The target, a translation elongation factor EFTu-like domain-containing protein: MVEEKIGIVEHFFTNVSVAAIKITDGELKVGDTVHFVGATTDFKQKIDSMEINRVPVQSVKPGDDVGIKVKERVREHDVVYKVPEE

The starting binder, a nanobody numbered sequentially along its chain: QVQLVESGGGLVQAGGSLRLSCAASGFGDSIGYMRWYRQAPGKEREWVAAITWPSGGTYYADSVKGRFTISRDNAKNTVYLQMNSLKPEDTAVYYCNVISIKNGRLLGSYWGQGTQVTVSA

Predicted starting complex, target first:
Amino acid sequence: MVEEKIGIVEHFFTNVSVAAIKITDGELKVGDTVHFVGATTDFKQKIDSMEINRVPVQSVKPGDDVGIKVKERVREHDVVYKVPEE
Amino acid sequence: QVQLVESGGGLVQAGGSLRLSCAASGFGDSIGYMRWYRQAPGKEREWVAAITWPSGGTYYADSVKGRFTISRDNAKNTVYLQMNSLKPEDTAVYYCNVISIKNGRLLGSYWGQGTQVTVSA
Repeated sequence: MVEEKIGIVEHFFTNVSVAAIKITDGELKVGDTVHFVGATTDFKQKIDSMEINRVPVQSVKPGDDVGIKVKERVREHDVVYKVPEE
Repeated sequence: QVQLVESGGGLVQAGGSLRLSCAASGFGDSIGYMRWYRQAPGKEREWVAAITWPSGGTYYADSVKGRFTISRDNAKNTVYLQMNSLKPEDTAVYYCNVISIKNGRLLGSYWGQGTQVTVSA
């Protein structure tokens, strides 16, 4: 299935395993599944929570900088794709 | 239809060298990354090296830096892995992987069948 780009990883905070992601396209909501893909990165994760400036949010739009806890290490310039439901 | 064909595996003494190839066909202009993974008996598959397509950077796992070099031939849509200073712990099946991307869309992840590399002490 085709997955649409929604953002780019700008930083990874190793001590808390949080990716800082710039949203570039589309919309992302809690409950969505994303696919982190880069030269060294390839995994999918359901989003349980998102934060902007440490404030929980339920959705994000292009232009937002969002923090998401990730289950695997990500790197700067990894691309975030939205996985279609079902 | 897409196809990945790996070659170049074999048996080599420790300290020796091998060059792996992976020819990709059927992707047109949609190759985003080509990567090498390996899987040793009883272990999980692990990432080894990657190259962006058709231009850009190369990336290596720490365990192979300085010994392995990934390169590409864009005219043949072929990636190579030059493996130098081989060690017994490099023994594994090596897999070629393509991440297919076009117009900001991830089209899929595709794998070759693998080629065996065996490094004897």

The site has two parts. The binder's CDR3 runs alongside the target strand from Val2 to Lys5 and reaches the target's His35 and Tyr81. CDR1, CDR2 and framework Trp47 meet the target segment from Gly38 to Asp42, which turns at Ala39 and Thr40. All structures and outcomes here are predicted, and none rests on a binding measurement. Each candidate is made from, and compared with, the best design so far, called the reference.

## Candidate 1: I99N/R105Y/L106S

In CDR3, Ile99 grazes target Val37 and Asp42, while Arg105 lies against Val2 and forms a salt bridge with Glu4. Binder Leu106 shares a backbone hydrogen bond with target Glu3 and rests on His35 and Tyr81. The candidate scores far below the reference. No reliable pose emerges, so lost packing at 105 and 106 is only a possible cause.

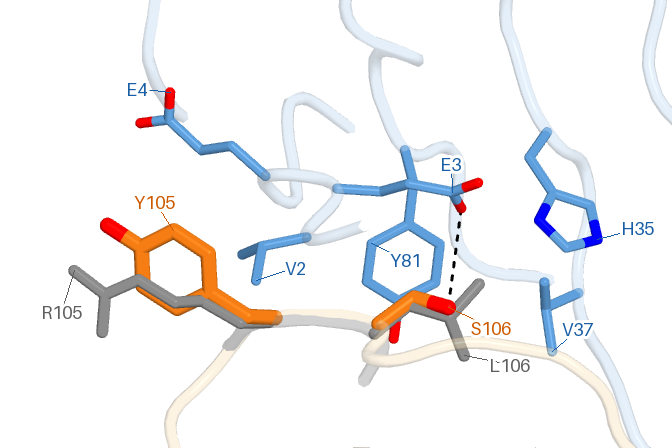
L106S and R105Y near target Val2, Glu3, Glu4, His35 and Tyr81, with old side chains gray, new ones orange and target residues blue. The close-ups each come from a single predicted structure, whose polar contacts are dashed; some don't hold up in repeat predictions, and the text doesn't count them.

## Candidate 2: A50N/I101L/G104A

Ala50 in CDR2 touches target Ala39. In CDR3, Ile101 skims target Tyr81 and Gly104 pairs its backbone with that of target Lys5. Together the substitutions score far below the reference, and the binder cannot be placed with confidence. Polar asparagine may suit the methyl group of Ala39 poorly, but any of the three could be responsible.

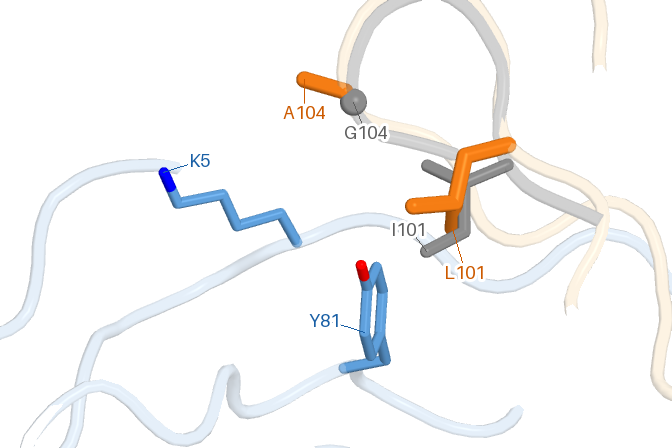
G104A and I101L beside target Lys5 and Tyr81.

## Candidate 3: S109G

Ser109 in CDR3 makes only a glancing contact with target Asp42. With glycine there, the candidate scores about level with the reference, which is retained. Gly109 has no lasting contact, suggesting that the serine contributes little.

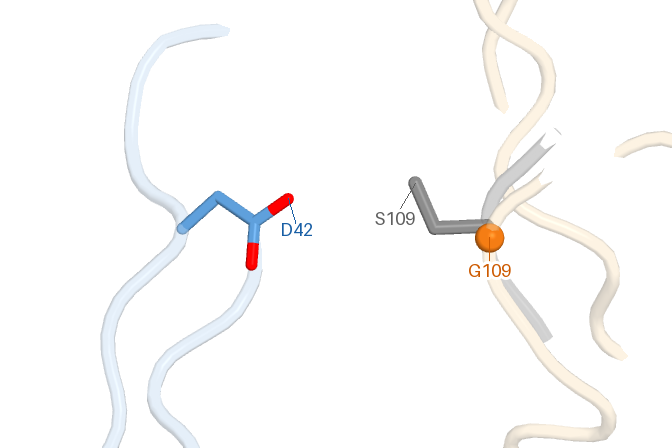
S109G beside target Asp42.

## Candidate 4: Y33D/I99V/G104D/R105K

Tyr33 in CDR1 covers target Gly38 and Ala39. Binder Ile99 lies at the edge of target Val37 and Asp42, Gly104 bonds to the Lys5 backbone, and Arg105 pairs with Glu4. This combination scores below the reference. Val99 and Lys105 preserve the old contacts, and binder Ser109 gains a hydrogen bond to Asp42. However, Asp33 hardly reaches the turn and Asp104 loses the backbone bond; either loss could explain the decline.

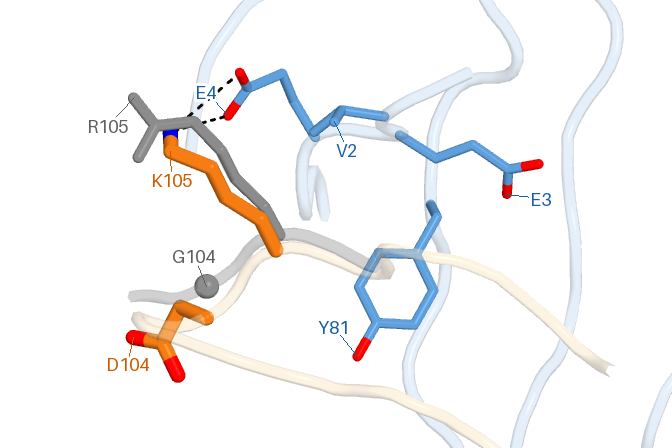
R105K and G104D with target Val2, Glu3, Glu4 and Tyr81.

## Candidate 5: Y33S

Only binder Tyr33 changes, giving up the ring that lies over target Gly38 and Ala39. The score falls far below the reference, with no dependable pose. Such small target residues leave their backbone accessible to a broad, flat side chain, and serine is probably too short to cover it.

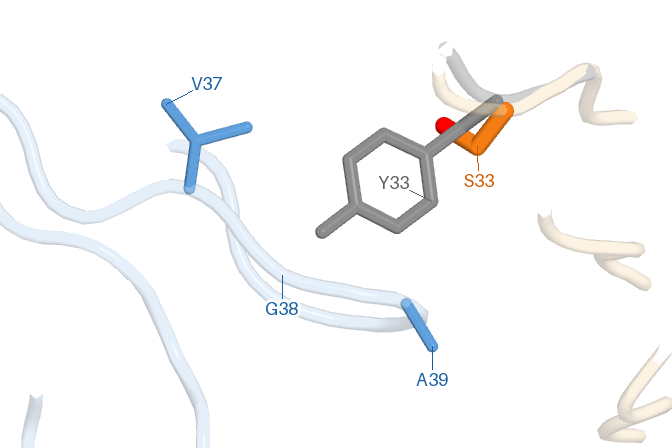
Y33S beside target Val37, Gly38 and Ala39.

## Candidate 6: Y59F/I99N/G104E/L106R

Tyr59 in CDR2 rests on target Ala39 and Thr40, and binder Ile99 brushes Val37 and Asp42. Binder Gly104 and Leu106 supply the backbone bonds to target Lys5 and Glu3. The candidate scores below the reference.

Phe59 keeps the packing, Asn99 hydrogen-bonds to Asp42, and Glu104 and Arg106 form salt bridges with Lys5 and Glu3. Binder Tyr33 and Arg35 also gain contacts, but the backbone bond at 104 disappears. The new ion pairs may not repay that loss and the cost of drawing charges out of water.

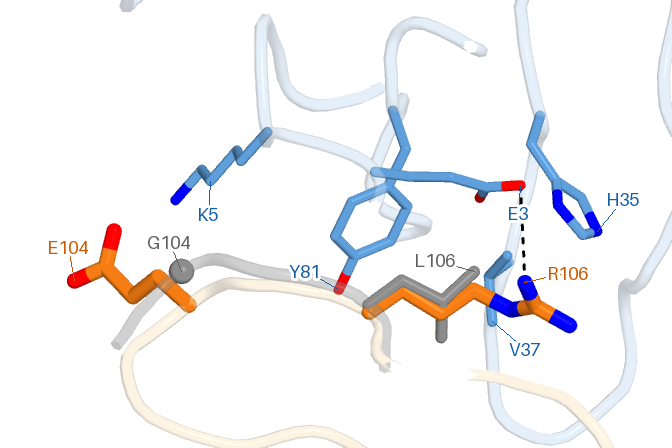
L106R and G104E with target Glu3, Lys5, His35 and Tyr81.

## Candidate 7: L106Y

Binder Leu106 sits against target Glu3, His35 and Tyr81, with its backbone bonded to Glu3. Tyrosine here scores above the reference and is carried forward. Tyr106 retains those contacts and extends to target Val37, although binder Leu107 loses its packing against Val2. The larger aromatic side chain probably fills this partly aromatic patch more completely.

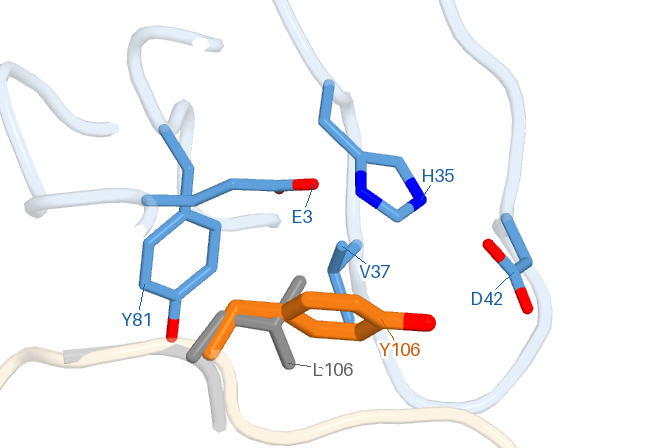
L106Y among target Glu3, His35, Val37 and Tyr81.

## Candidate 8: I99E

In the new reference, binder Ile99 still only grazes target Val37 and Asp42. Glutamate leaves the score essentially unchanged and is not adopted. Glu99 packs against Val37 but brings a negative charge near Asp42. Binder Arg35 loses its salt bridge to Asp42 and gains a hydrogen bond to the target backbone at Ala39. Gains and losses appear to cancel.

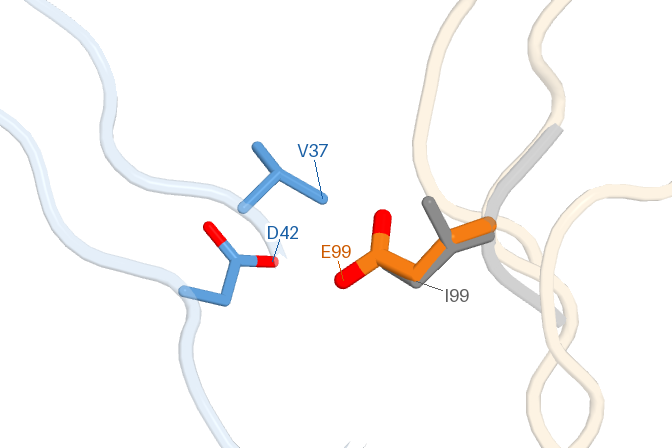
I99E beside target Val37 and Asp42.

## Candidate 9: A50G/I101L/R105M/S109Y

Binder Ala50 contacts target Ala39, and Arg105 lies along Val2 and Glu4. More lightly, binder Ile101 touches target Val37 and Tyr81, and Ser109 touches Asp42. The set scores far below the reference. Without a trustworthy pose, contacts cannot explain the drop.

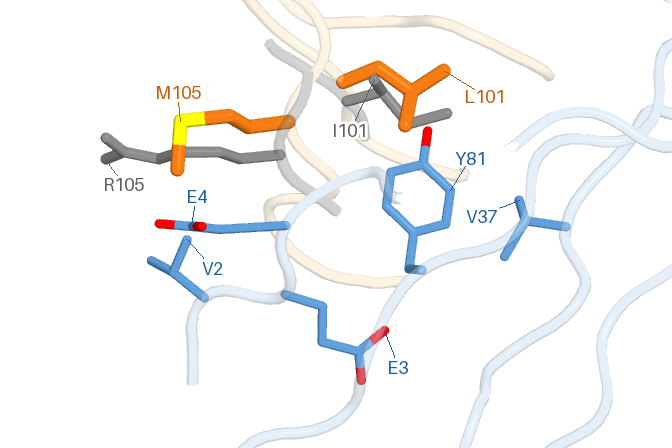
R105M and I101L with target Val2, Glu4, Val37 and Tyr81.

## Candidate 10: R105K

In this reference, binder Arg105 leans on target Val2 and Glu4 without a steady salt bridge. Lysine scores about the same, so the reference stands. Lys105 keeps the Val2 contact and trades packing against Glu4 for a salt bridge. Either residue seems adequate, as each offers a hydrocarbon stem and a positive tip.

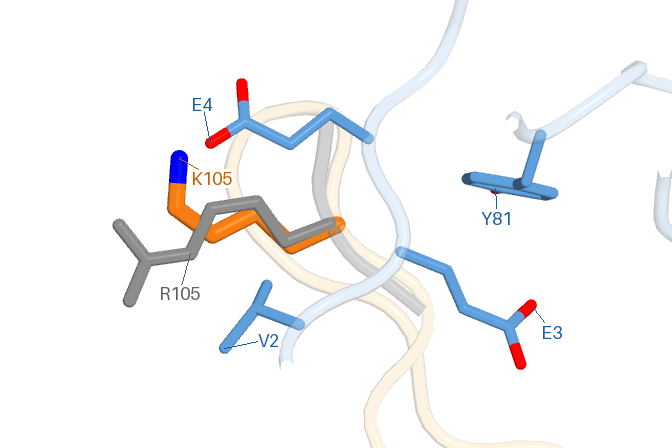
R105K with target Val2, Glu3, Glu4 and Tyr81.

## Candidate 11: T52V

Thr52 in CDR2 has no consistent target contact, and valine replaces its hydroxyl with a methyl group. The candidate scores on a par with the reference and is set aside. Val52 just reaches target Ala39, while binder Tyr59 loses its packing against Thr40. These small shifts apparently have little net effect.

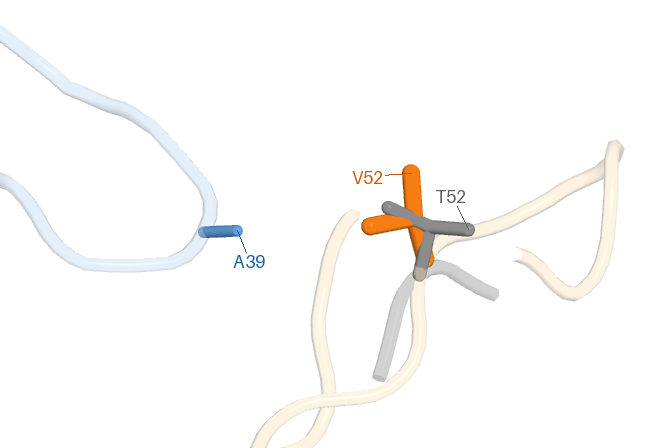
T52V beside target Ala39.

## Candidate 12: Y33F/I101T/G104R/R105K

Binder Tyr33 covers target Gly38 and Ala39, and Ile101 skims Val37 and Tyr81. Along the target strand, binder Gly104 bonds to Lys5 and Arg105 meets Val2 and Glu4. The result scores below the reference.

Phe33 keeps its packing, Lys105 pairs with Glu4, and Arg104 retains the backbone bond while adding a salt bridge to target Asp25. Binder Trp47 and Ile99 gain contacts too, whereas Thr101 no longer reaches Val37 and Tyr59 slips off target Thr40. These mixed changes do not clearly account for the outcome.

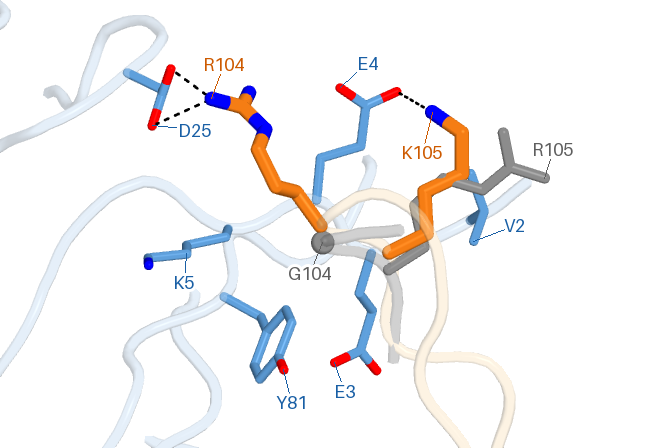
G104R and R105K with target Val2, Glu4, Lys5 and Asp25.

## Candidate 13: R35W/Y59M/Y106R

Arg35 in CDR1 hydrogen-bonds to the target backbone at Gly38 and pairs with Asp42. Binder Tyr59 covers target Ala39 and Thr40, and Tyr106 occupies the patch formed by Glu3, His35, Val37 and Tyr81. Replacing all three puts the score far below the reference, and no credible pose remains. Disturbing both parts of the site at once is a likely reason.

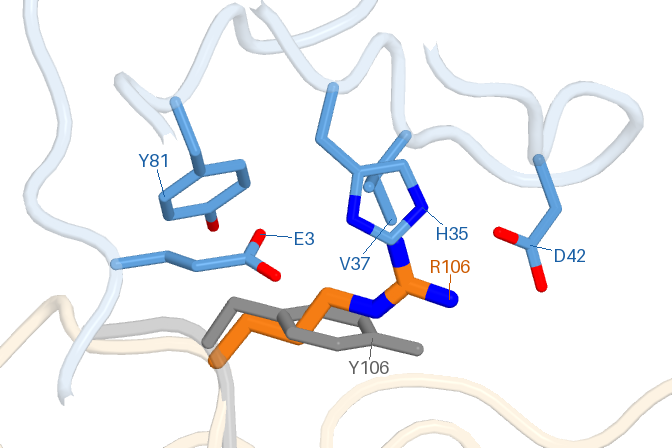
Y106R, with the variant laid onto the earlier design's pose, near target Glu3, His35, Val37 and Tyr81.

## Candidate 14: I101F

Binder Ile101 makes light contact with target Val37 and Tyr81. With phenylalanine, the design scores below the reference. Despite its size, Phe101 only brushes Tyr81 and loses Val37, which suggests that a rigid ring fits here less well than a branched aliphatic chain.

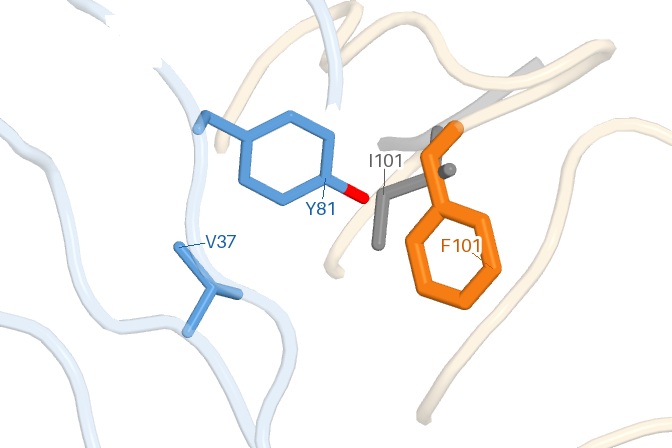
I101F beside target Val37 and Tyr81.

## Candidate 15: A50V/I99E/R105K

Binder Ala50 touches target Ala39, Ile99 grazes Val37 and Asp42, and Arg105 rests on Val2 and Glu4. The candidate scores above the reference, and all three substitutions are carried forward.

Val50 stays against Ala39, and Lys105 adds a salt bridge to Glu4. Glu99 again sits near the like charge of Asp42, and binder Arg35 again exchanges its salt bridge for a bond to the Ala39 backbone. Binder Tyr33 gains Val37, and Leu107 regains Val2. Since I99E and R105K are each neutral alone, fuller packing by Val50 is a plausible cause, though the substitutions may act jointly.

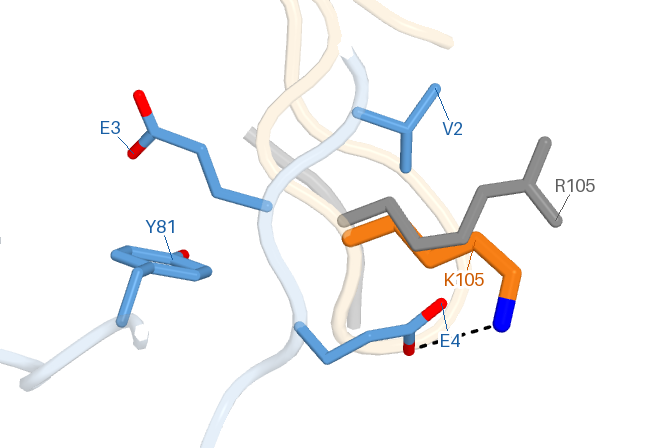
R105K near target Val2, Glu3, Glu4 and Tyr81.

## Candidate 16: V50I/Y59R/E99D/G104K

Binder Val50 and Tyr59 both contact target Ala39, with Tyr59 also on Thr40. Binder Glu99 lies near target Asp42, and Gly104 bonds to the Lys5 backbone. These substitutions score far below the reference and leave the pose uncertain. Crowding at 50 or loss of the ring at 59 could upset the fit around the turn, but neither is tested alone.

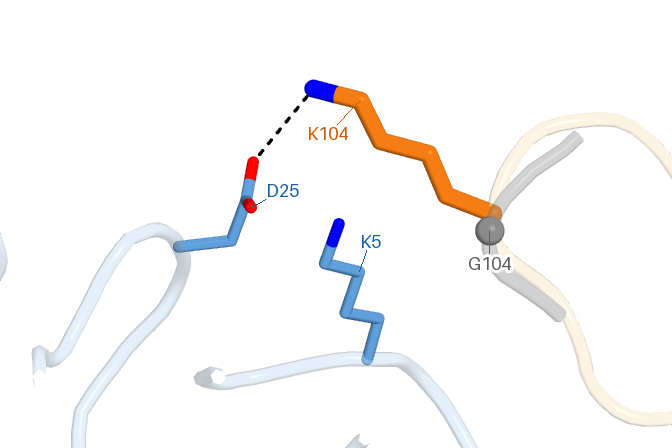
G104K beside target Lys5 and Asp25.

## Candidate 17: Y106R

Binder Tyr106 spans target Glu3, His35, Val37 and Tyr81. Arginine in its place scores far below the reference. Arg106 keeps the backbone bond and forms a salt bridge with Glu3, but loses Val37. Elsewhere, binder Glu99 picks up Val37 and Arg35 recovers its salt bridge to target Asp42. The patch seems to favor a neutral ring strongly enough that added ion pairs cannot compensate.

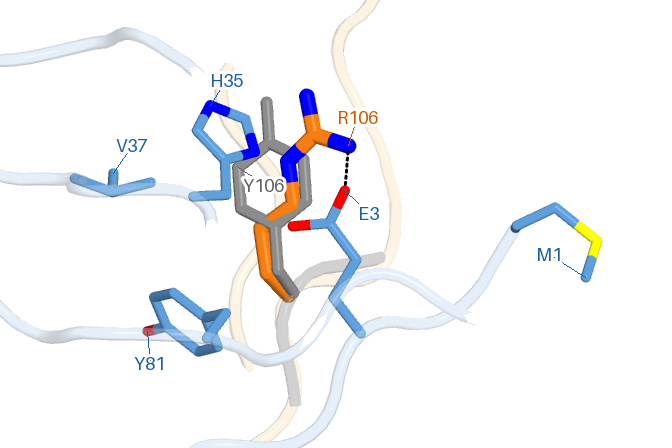
Y106R among target Met1, Glu3, His35, Val37 and Tyr81.

## Candidate 18: T52V/P54E/G57S/G104D

In this reference, binder Thr52 lies against target Ala39, while its CDR2 neighbors Pro54 and Gly57 have no steady contact. Binder Gly104 bonds to the backbone of target Lys5. The candidate scores above the reference and replaces it.

Val52 stays on Ala39, and Glu54 and Ser57 make no lasting contact. Asp104 keeps the backbone bond, unlike in candidate 4, and also packs against Lys5. An acid beside this lysine may be favorable, although no salt bridge appears and no substitution can be credited separately.

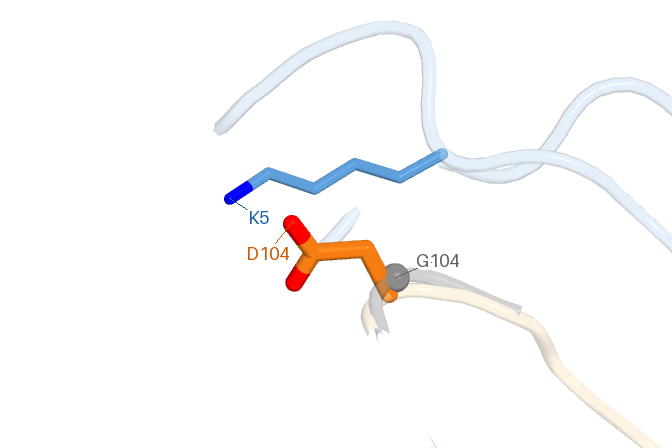
G104D beside target Lys5.

## The resulting design

Candidate 18 is the best overall. It carries A50V/T52V/P54E/G57S/I99E/G104D/R105K/L106Y, scores far above the starting binder and has a confidently predicted interface.

Its sequence: QVQLVESGGGLVQAGGSLRLSCAASGFGDSIGYMRWYRQAPGKEREWVAVIVWESGSTYYADSVKGRFTISRDNAKNTVYLQMNSLKPEDTAVYYCNVESIKNDKYLGSYWGQGTQVTVSA

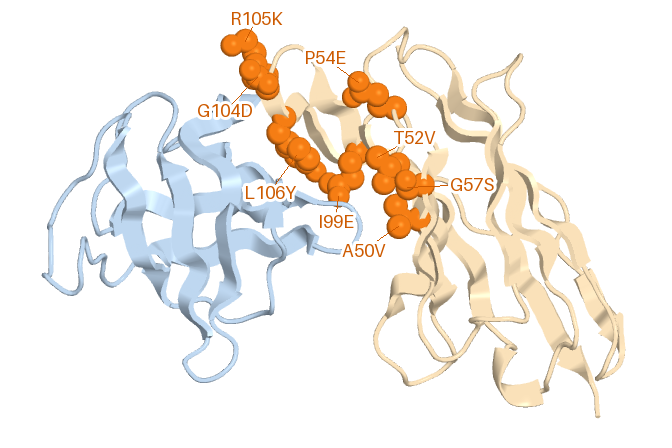
The whole final complex, with the target pale blue, the binder pale orange and side chains that differ from the start as orange spheres.

The predictions favor a binder that pairs its CDR3 backbone with the target strand, from 104 to Lys5 and from 106 to Glu3. Tyrosine is the preferred residue of those tried at 106, where it covers target His35, Val37 and Tyr81. Position 105 suits lysine or arginine against target Val2 and Glu4, while 104 accepts glycine or aspartate in designs that preserve its backbone bond.

At the target turn, the favored arrangement has the binder's Tyr33 ring over Gly38 and Ala39 and its Arg35 bonded to their backbone. Binder Trp47 and Tyr59 pack against target Thr40, and compact residues such as valine occupy 50 and 52. Of these, Tyr33 has the most direct support. Positions 99 and 109 tolerate the single substitutions tried.

The predictions argue against a small polar residue at 33, phenylalanine at 101 and arginine at 106. Above all, they disfavor giving up aromatic packing or backbone pairing in exchange for extra salt bridges.